# Interface mutations in an antibody Fv designed against ferredoxin

## The starting design

The starting design is an antibody Fv modelled against a ferredoxin from Actinomycetes. Every structure and effect described here comes from prediction and is untested by experiment.

Target sequence: MKVTVDQDKCVSSGQCVLNASEVFDQRDEDGVVVLLESEPGPDQIDNARRAAAACPALAIEIQD

Starting heavy and light chains: VH: QVQLVQSGAEVKKPGSSVKVSCKASGYTFTYHNINWVRQAPGQGLEWMGWISPYTGTTYYNPKFKGRVTITADKSTSTAYMELSSLRSEDTAVYYCARQGYDNALDYWGQGTTVTVSS VL: DIVMTQSPDSLAVSLGERATINCRSSQSSLSSTSYLYLEWYQQKPGQPPKLLIYKVSNRASGVPDRFSGSGSGTDFTLTISSLQAEDVAVYYCFHQYNGLATFGGGTKVEIK

The two are predicted to dock like this:
């Protein structure tokens, strides 16, 4: 699995960090999503998929 | 102004199902998860699950073992929670709550009392 | 699965005195630099809960500055620096992690 983020689409909702706090973080100054791990391990796959699926601005893309 | 208005009180028999509605207004419905929380008489709060109305994605408290189903209708800005195979222990007030931009539950519905009795 | 344990179950505090409520997580879910989704809710009889504190220490809009939150790791505290009559309520901590969420058992605050 490869994960990418489009920070320009991010509405700073925090949903991605909430669902996958080991894969995503937020910038301190504006809350915009930051990718911590572009190739998450097996234990984080479900969390990363849920983060992408729940994102209101579709700022997260998953490639299998 | 953000508002969540829930359906009215229900009296149910054991083994049946209940479906509670939560109509949202005053914000973009698809931008915020709706959480469901219940409270049995004299007891604390219990989180049941959430839905992303944008995608229909749900996530549930495993404690309910698939008895809870959360749905949303974007066209009416309404979320639903259905609890099946009701038991007397499911007697509670059921709340919907909006998940705000900081992920906190910032607005709550008025609550729906569900009474399960034979 | 994360369990949130609140203490005490109830407390009685004189008007104008400090009330302290504790919440402990069964798991140090955020020893990293990630955000901590730990919240405090106030519930008065016959009303839905009301958000007081989010992300450990941030007051929600309209919440008086006598309410403060603190903590890290597994131990979190809600403090009411000078208890007022309108603060009689049950207080709940709430923790969110990887899509799951858990309330503490609640702490009833009364005037002594």
């Amino acid at each position: 699995m490869k994960v990418t983020v489009d920070q320009d689409k991010c509405v700073s909702s925090g949903q991605c960090v909430l669902n996958a706090s080991e894969v995503f973080d937020q910038r301190d100054e504006d809350g915009v999503v930051v990718l911590l791990e572009s190739e998450p391990g097996p234990d984080q796959i479900d969390n990363a998929r849920r983060a992408a699926a729940a994102c209101p601005a579709l700022a997260i893309e998953i490639q299998d | 102004q953000v508002q969540l208005v829930q359906s009215g009180a229900e009296v149910k028999k054991p083994g049946s199902s209940v479906k509670v509605s939560c109509k949202a207004s005053g914000y973009t419905f698809t931008y915020h998860n709706i959480n469901w929380v219940r409270q049995a008489p004299g007891q604390g709060l219990e989180w049941m699950g959430w839905i992303s109305p944008y995608t229909g994605t749900t996530y549930y408290n495993p404690k309910f073992k698939g008895r809870v189903t959360i749905t949303a209708d974007k066209s009416t800005s309404t979320a639903y929670m259905e609890l099946s195979s009701l038991r007397s222990e499911d007697t509670a007030v059921y709340y919907c709550a909006r998940q705000g931009y900081d992920n906190a539950l910032d607005y709550w519905g008025q609550g729906t009392t569900v009474t399960v009795s034979s | 699965d994360i369990v949130m344990t609140q203490s005490p179950d109830s407390l009685a505090v004189s008007l104008g005195e400090r009330a302290t409520i504790n919440c402990r997580s069964s798991q140090s879910s955020l020893s990293s630099t990630s955000y901590l989704y730990l919240e405090w809710y106030q519930q008065k009889p016959g009303q839905p809960p009301k958000l007081l504190i989010y992300k450990v220490s941030n007051r929600a809009s309209g919440v008086p500055d006598r309410f403060s939150g603190s903590g890290s790791g597994t131990d979190f505290t809600l403090t009411i620096s000078s208890l007022q009559a309108e603060d009689v309520a049950v207080y709940y901590c709430f923790h969110q992690y990887n899509g799951l969420a858990t309330f503490g058992g609640g702490t009833k605050v009364e005037i002594k």

Numbering is sequential along each chain rather than by an antibody scheme, and binder residues are marked heavy or light.

The Fv sits across two helical stretches of the target. On one, heavy N33 and N103 hydrogen-bond to target Q15, while light Y37 and Q96 rest against target L18. Light N98 and G99 form backbone hydrogen bonds with the backbone of that same leucine. On the other, CDR-H2 covers target R50, A53 and A54, with heavy S52, T55 and T57 bonding to the alanine backbones and heavy Y59 to the arginine. Heavy W50 spans both stretches.

## CDR-H2 and its neighbouring loops

Step 1 examines heavy T57->Y/light Y37->L, and the result is a gain in predicted binding over the starting design. Heavy T57 hydrogen-bonds to the backbone of target A53, whereas the tyrosine gives up that bond and lies across target R50, A53 and A54. Alanines leave a helix face fairly flat, which can suit a ring. Light L37 keeps the nonpolar contact with target L18 but loses the tyrosine's contact with target V17 and its bond to Q26. Heavy W50 also takes over from heavy N103 against target L18. Better nonpolar packing may explain the gain, though neither mutation can be credited alone. Both are carried forward as the running best.

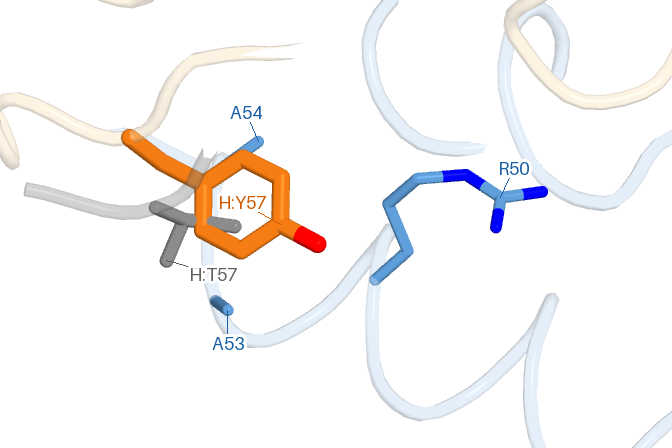
Heavy T57->Y is shown beside target R50, A53 and A54, with the old side chain gray, the new one orange and the target's residues blue. In every panel, a dashed line is a polar contact in that particular model; the text goes by what most predictions agree on, which may be fewer bonds.

In step 2, the model rates heavy Y54->G/heavy D102->R a stronger binder than the running best. Heavy Y54 rests on target P56 and A57, while glycine only grazes P56. Neither residue at heavy 102 makes a steady contact, but replacing a negative charge with a positive one may suit a target rich in acidic residues. Elsewhere, heavy Y101 settles on target D30 and G31, light L37 reaches target V17, and heavy T55 lets go of target A53. The contacts do not single out a cause. Both mutations join the running best.

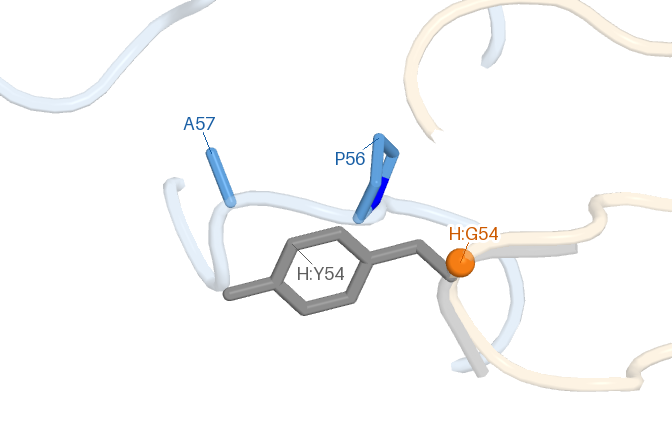
Heavy Y54->G is shown with target P56 and A57.

## Around CDR-H3 and CDR-L3

Step 3 makes the change heavy Y101->D/light N98->S, and the predicted hold on the target is neither tighter nor looser. Heavy D101 loses the ring's contact with target D30 and G31 but keeps the backbone bond to target Q26, which needs no particular side chain. Light S98 still bonds to target N47 and R50, although the packing on N47 and the backbone bond to target L18 disappear. The lost contacts seem dispensable in this combination, and the running best stays unchanged.

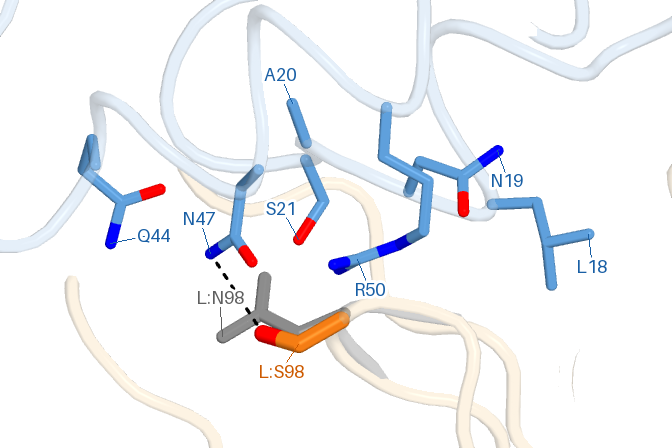
Light N98->S is shown among target residues including L18, N47 and R50.

Step 4 tests heavy Y101->S/light Y97->H and finds parity with the running best in predicted binding. Heavy S101 again preserves the backbone bond to target Q26, and it touches target S12 instead of D30 and G31. The shorter light H97 loses the tyrosine's hydrogen bond to target E22 and only brushes target L18 and S21. New contacts from light S34 to target D25 and from light Y35 to target Q26 may compensate. Together with step 3, this suggests that heavy 101 has little need of a ring. Neither mutation is kept.

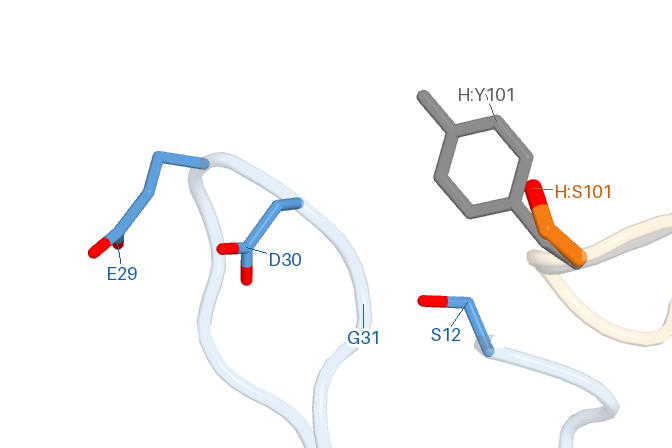
Heavy Y101->S is shown with target S12, E29, D30 and G31.

By the model's reckoning, the step 5 variant, heavy Y57->S/light N98->D, binds more weakly than the running best. Heavy S57 touches only target A54, leaving heavy W50 and T55 to pick up target R50 and A53. Light D98 retains all of the asparagine's contacts but brings a negative charge toward an acidic protein. Heavy N103 also loses a bond to target Q26, and light L37 leaves target V17. Reduced helix coverage or the added charge could account for the loss, and the pair is set aside.

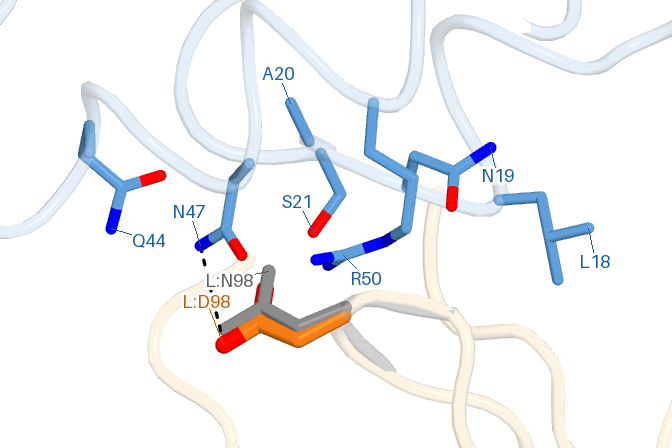
Light N98->D is shown among target residues including L18, N47 and R50.

## CDR-H1, CDR-L1 and the adjoining surface

Step 6 introduces heavy Y31->D/light T33->S, and the computed hold on the target is about the same. Heavy D31 only skims target V11 and S13, where the tyrosine lies against V11. Light T33 has no steady partner, but serine there touches target S21 and D25, bonding to both, with the S21 bond running backbone to backbone. These polar contacts may offset the lost packing, or both sites may matter little. The running best stands.

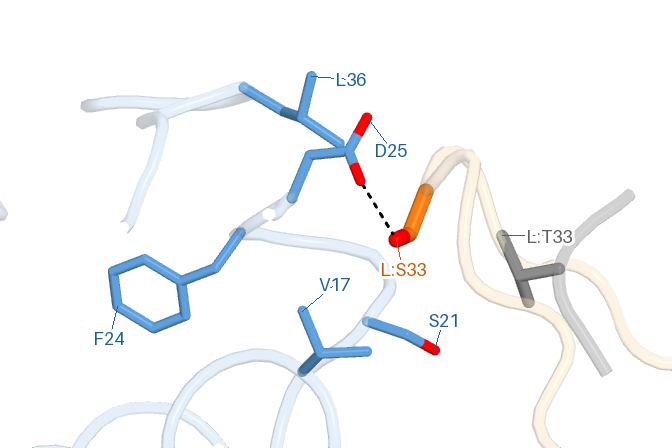
Light T33->S is shown near target V17, S21, F24 and D25, with the old binder laid onto the new pose.

Step 7 examines heavy Y31->N/heavy Y59->E, and the result is a loss of predicted binding relative to the running best. Heavy N31 preserves the contact with target V11. Heavy E59 stays against target R50 and converts the tyrosine's hydrogen bond into a salt bridge, while heavy S52 stops packing on target A54. An exposed salt bridge competes with water and may be worth less than a ring beside the arginine, although the two mutations are not separated here. Neither is kept.

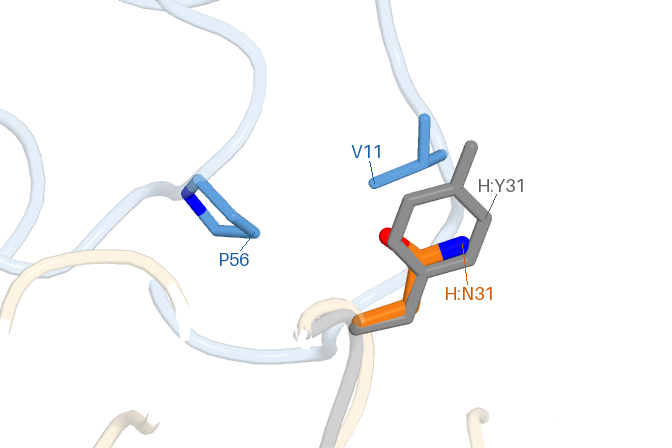
Heavy Y31->N is shown with target V11 and P56.

In step 8, the model finds heavy S52->M/light L37->F as good a binder as the running best. Methionine gives up the serine's packing and backbone bond at target A54 and extends to target P56. Light F37 covers target L18 as well as V17, a natural match for a nonpolar ring. Heavy Q99 reaches target L18 and heavy R102 engages target R27 and D28, while heavy Y101 leaves target D30 and G31 and heavy N103 releases target Q26. Gains and losses appear to balance, so the running best is unchanged.

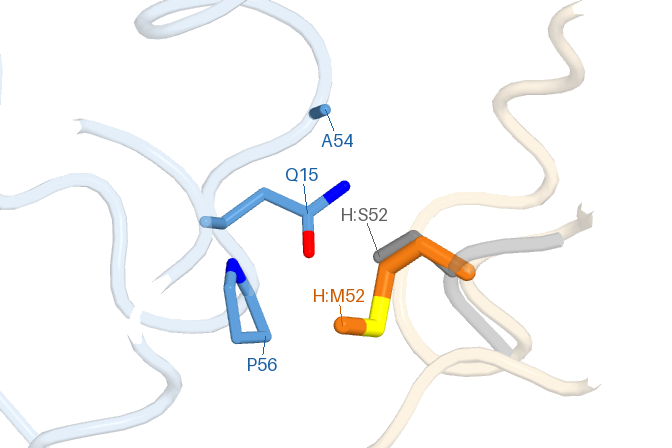
Heavy S52->M is shown with target Q15, A54 and P56.

The change in step 9 is heavy Y31->D/heavy Q99->L, and the modelled hold is neither tighter nor looser. This time heavy D31 remains against target V11. Heavy Q99 makes only glancing contact with target G14 and L18, and leucine does much the same with target S13 and L18, so its nonpolar surface finds little to cover. A second neutral result with aspartate suggests that heavy 31 does not require a ring. The pair is not carried forward.

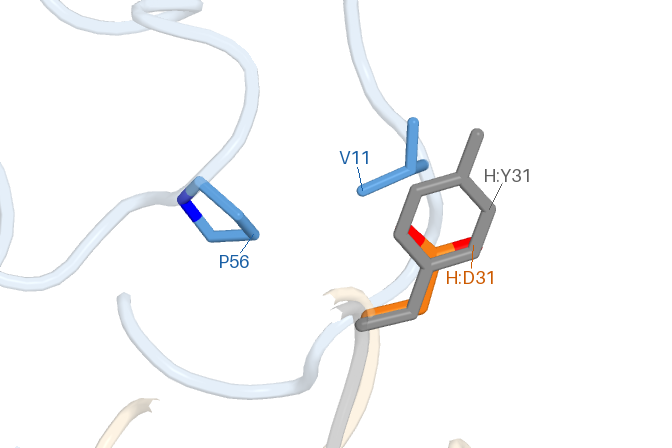
Heavy Y31->D is shown with target V11 and P56.

## Loops facing the two target helices

Step 10 tests light Y97->M/light G99->M, and predicted binding falls far below that of the running best. The variant cannot be docked with confidence, so its contacts are unknown. In the running best, light Y97 bonds to target E22, and light G99 lies close enough to target L18 for their backbones to bond. Step 4 tolerates losing the E22 bond, which casts suspicion on the glycine: a side chain there could crowd the helix or distort the loop. Both mutations are dropped.

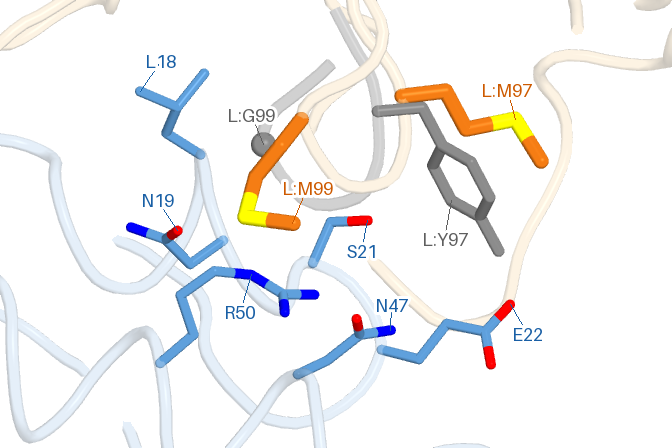
Light G99->M and light Y97->M are shown with target residues including L18, N19, E22 and R50.

The step 11 variant, heavy Y57->T/light T33->S, is predicted to bind about as well as the running best. Threonine restores the bond to the backbone of target A53 and touches both A53 and A54. Heavy W50 takes up target R50, and heavy T55 regains its hold on A53. Light S33 merely brushes target S21, without the bonds seen in step 6, and light L37 loses target V17. Hydrogen bonding by threonine thus seems a workable alternative to the ring at heavy 57, a warning against crediting step 1 to the tyrosine alone. The running best is retained.

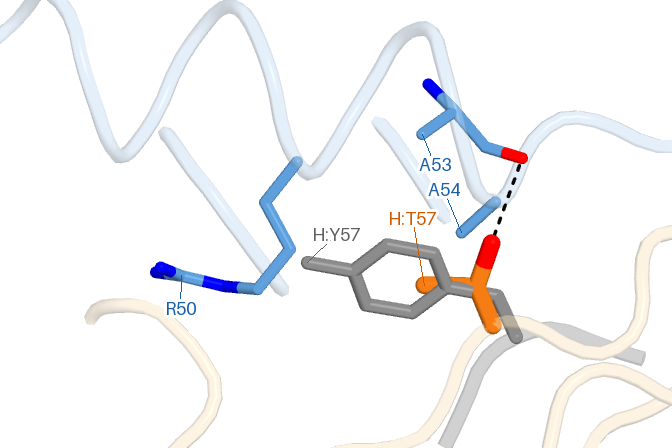
Heavy Y57->T is shown with target R50, A53 and A54.

Step 12 makes the change heavy S52->T/light G99->R, and the predicted hold is far looser. The model gives no reliable placement on the target. Threonine keeps a hydroxyl that could in principle bond to target A54 as serine does, though it adds a methyl branch. Arginine is the more drastic mutation, putting a long, charged side chain where the glycine meets target L18, near target R50. Crowding at light 99 would fit both this result and step 10. The pair is discarded.

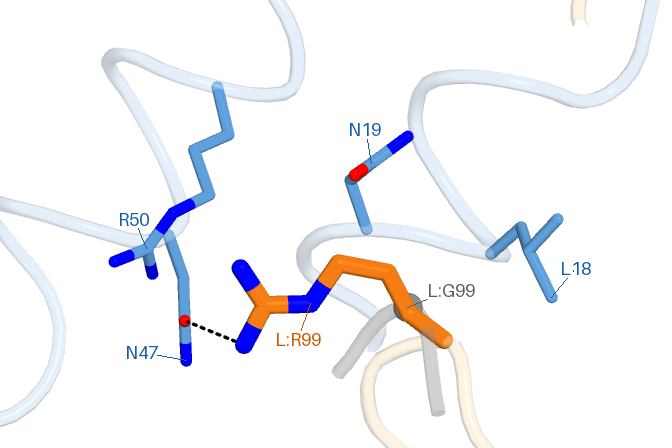
Light G99->R is shown with target L18, N19, N47 and R50.

Step 13 examines heavy Q99->N/light Y35->S, and the result is a gain in predicted binding over the running best. Light Y35 has no steady contact in that design, whereas serine sits against target V17 and hydrogen-bonds to target D25. A small hydroxyl side chain may let CDR-L1 approach the carboxylate more closely. Heavy N99, like the glutamine, only grazes target L18, but the contacts of its loop shift. Heavy R102 bonds to the backbone of target R27 and lies against D28, heavy N103 trades target Q26 for the backbone of G14, and heavy Y101 leaves target D30 and G31. Much of this shift also appears in the neutral step 8, so it may not be enough by itself. Both mutations enter the running best and share the credit.

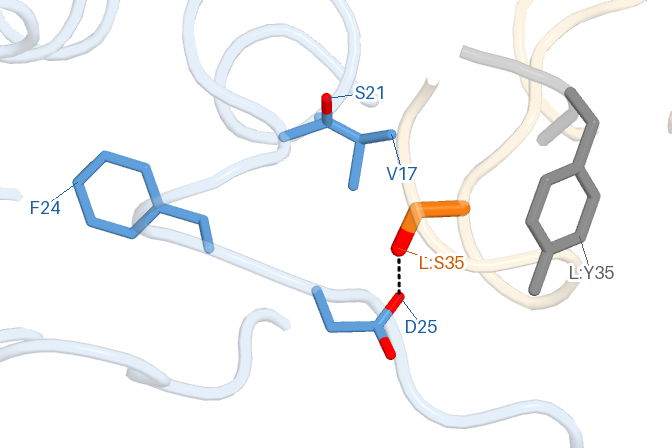
Light Y35->S is shown near target V17, S21, F24 and D25, with the old binder laid onto the new pose.

By the model's reckoning, heavy Y57->F/light G99->Y in step 14 is a far weaker binder than the running best. No dependable bound arrangement emerges. Phenylalanine keeps the ring that covers target R50, A53 and A54 and removes only a hydroxyl, while tyrosine adds considerable bulk at the backbone contact with target L18. Three variants with different large side chains at light 99 now share this outcome, pointing to the glycine even though it is never mutated alone. Neither mutation is kept.

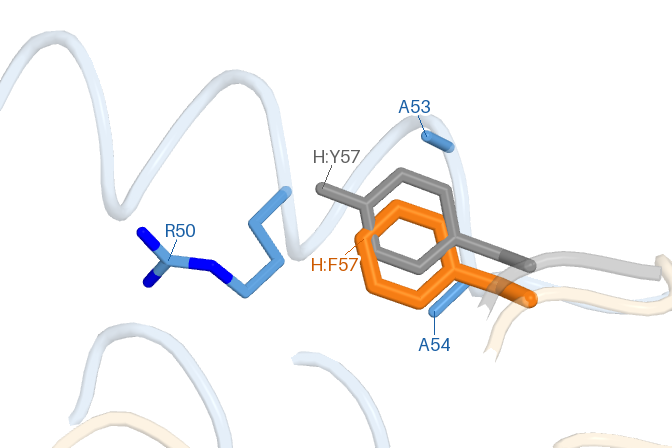
Heavy Y57->F is shown with target R50, A53 and A54.

Step 15 introduces heavy S52->I/heavy Y57->R, and the computed hold on the target is far looser. Isoleucine touches target Q15 and A54 but cannot make the serine's hydrogen bond. Heavy R57 hardly meets target R50 or A53 and may be repelled by R50's like charge. Heavy W50 also loses target N19 and A54, and heavy T55 loses A54. Because step 8 tolerates losing the serine's bond, the wider loss of CDR-H2 packing is the likelier explanation. The running best stays as it is.

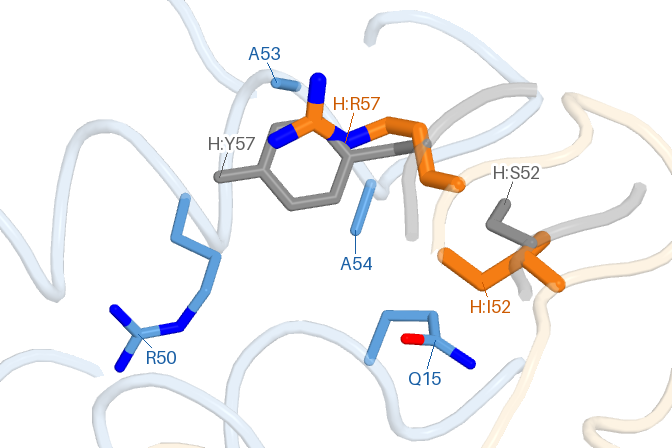
Heavy Y57->R and heavy S52->I are shown with target Q15, R50, A53 and A54.

## The resulting interface

The best design overall is the one from step 13, carrying heavy Y54->G/T57->Y/Q99->N/D102->R and light Y35->S/Y37->L. It is predicted to bind far better than the starting design, and its interface is modelled with confidence.

Final heavy and light chains: VH: QVQLVQSGAEVKKPGSSVKVSCKASGYTFTYHNINWVRQAPGQGLEWMGWISPGTGYTYYNPKFKGRVTITADKSTSTAYMELSSLRSEDTAVYYCARNGYRNALDYWGQGTTVTVSS VL: DIVMTQSPDSLAVSLGERATINCRSSQSSLSSTSSLLLEWYQQKPGQPPKLLIYKVSNRASGVPDRFSGSGSGTDFTLTISSLQAEDVAVYYCFHQYNGLATFGGGTKVEIK

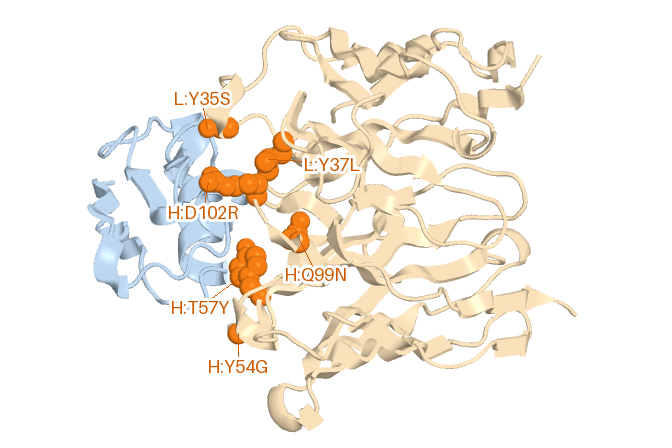
The whole final complex is shown with the target pale blue, the binder pale orange and the side chains that differ from the start as orange spheres.

## What this target wants from a binder

The predictions favor a close approach to target L18, with glycine at light 99 and backbone bonds from light 98 and 99. Nonpolar side chains suit the surrounding surface: tryptophan at heavy 50, and leucine or phenylalanine at light 37 over target V17 and L18. Polar heavy N33 and N103 secure the adjacent target Q15 and G14.

On the helix bearing target R50, A53 and A54, the favored designs keep CDR-H2 closely packed, with tyrosine or threonine at heavy 57, tyrosine at heavy 59, and hydroxyls at heavy 52 and 55 bonding to the target's backbone. Along the acidic edge, the best design offers hydrogen-bond donors and positive charge: light S34 and S35 for target D25, light Y97 for target E22, and heavy R102 and light K55 for target D28. Heavy 31 and 101 appear more permissive, and heavy 54 needs no ring.

The predictions argue most strongly against bulk at light 99 and against isoleucine at heavy 52 combined with arginine at heavy 57. They also disfavor the tested pairs that place an acid near target R50, at heavy 59 or light 98, even when a salt bridge forms. Since every step changes two residues, these preferences remain inferences from paired mutations.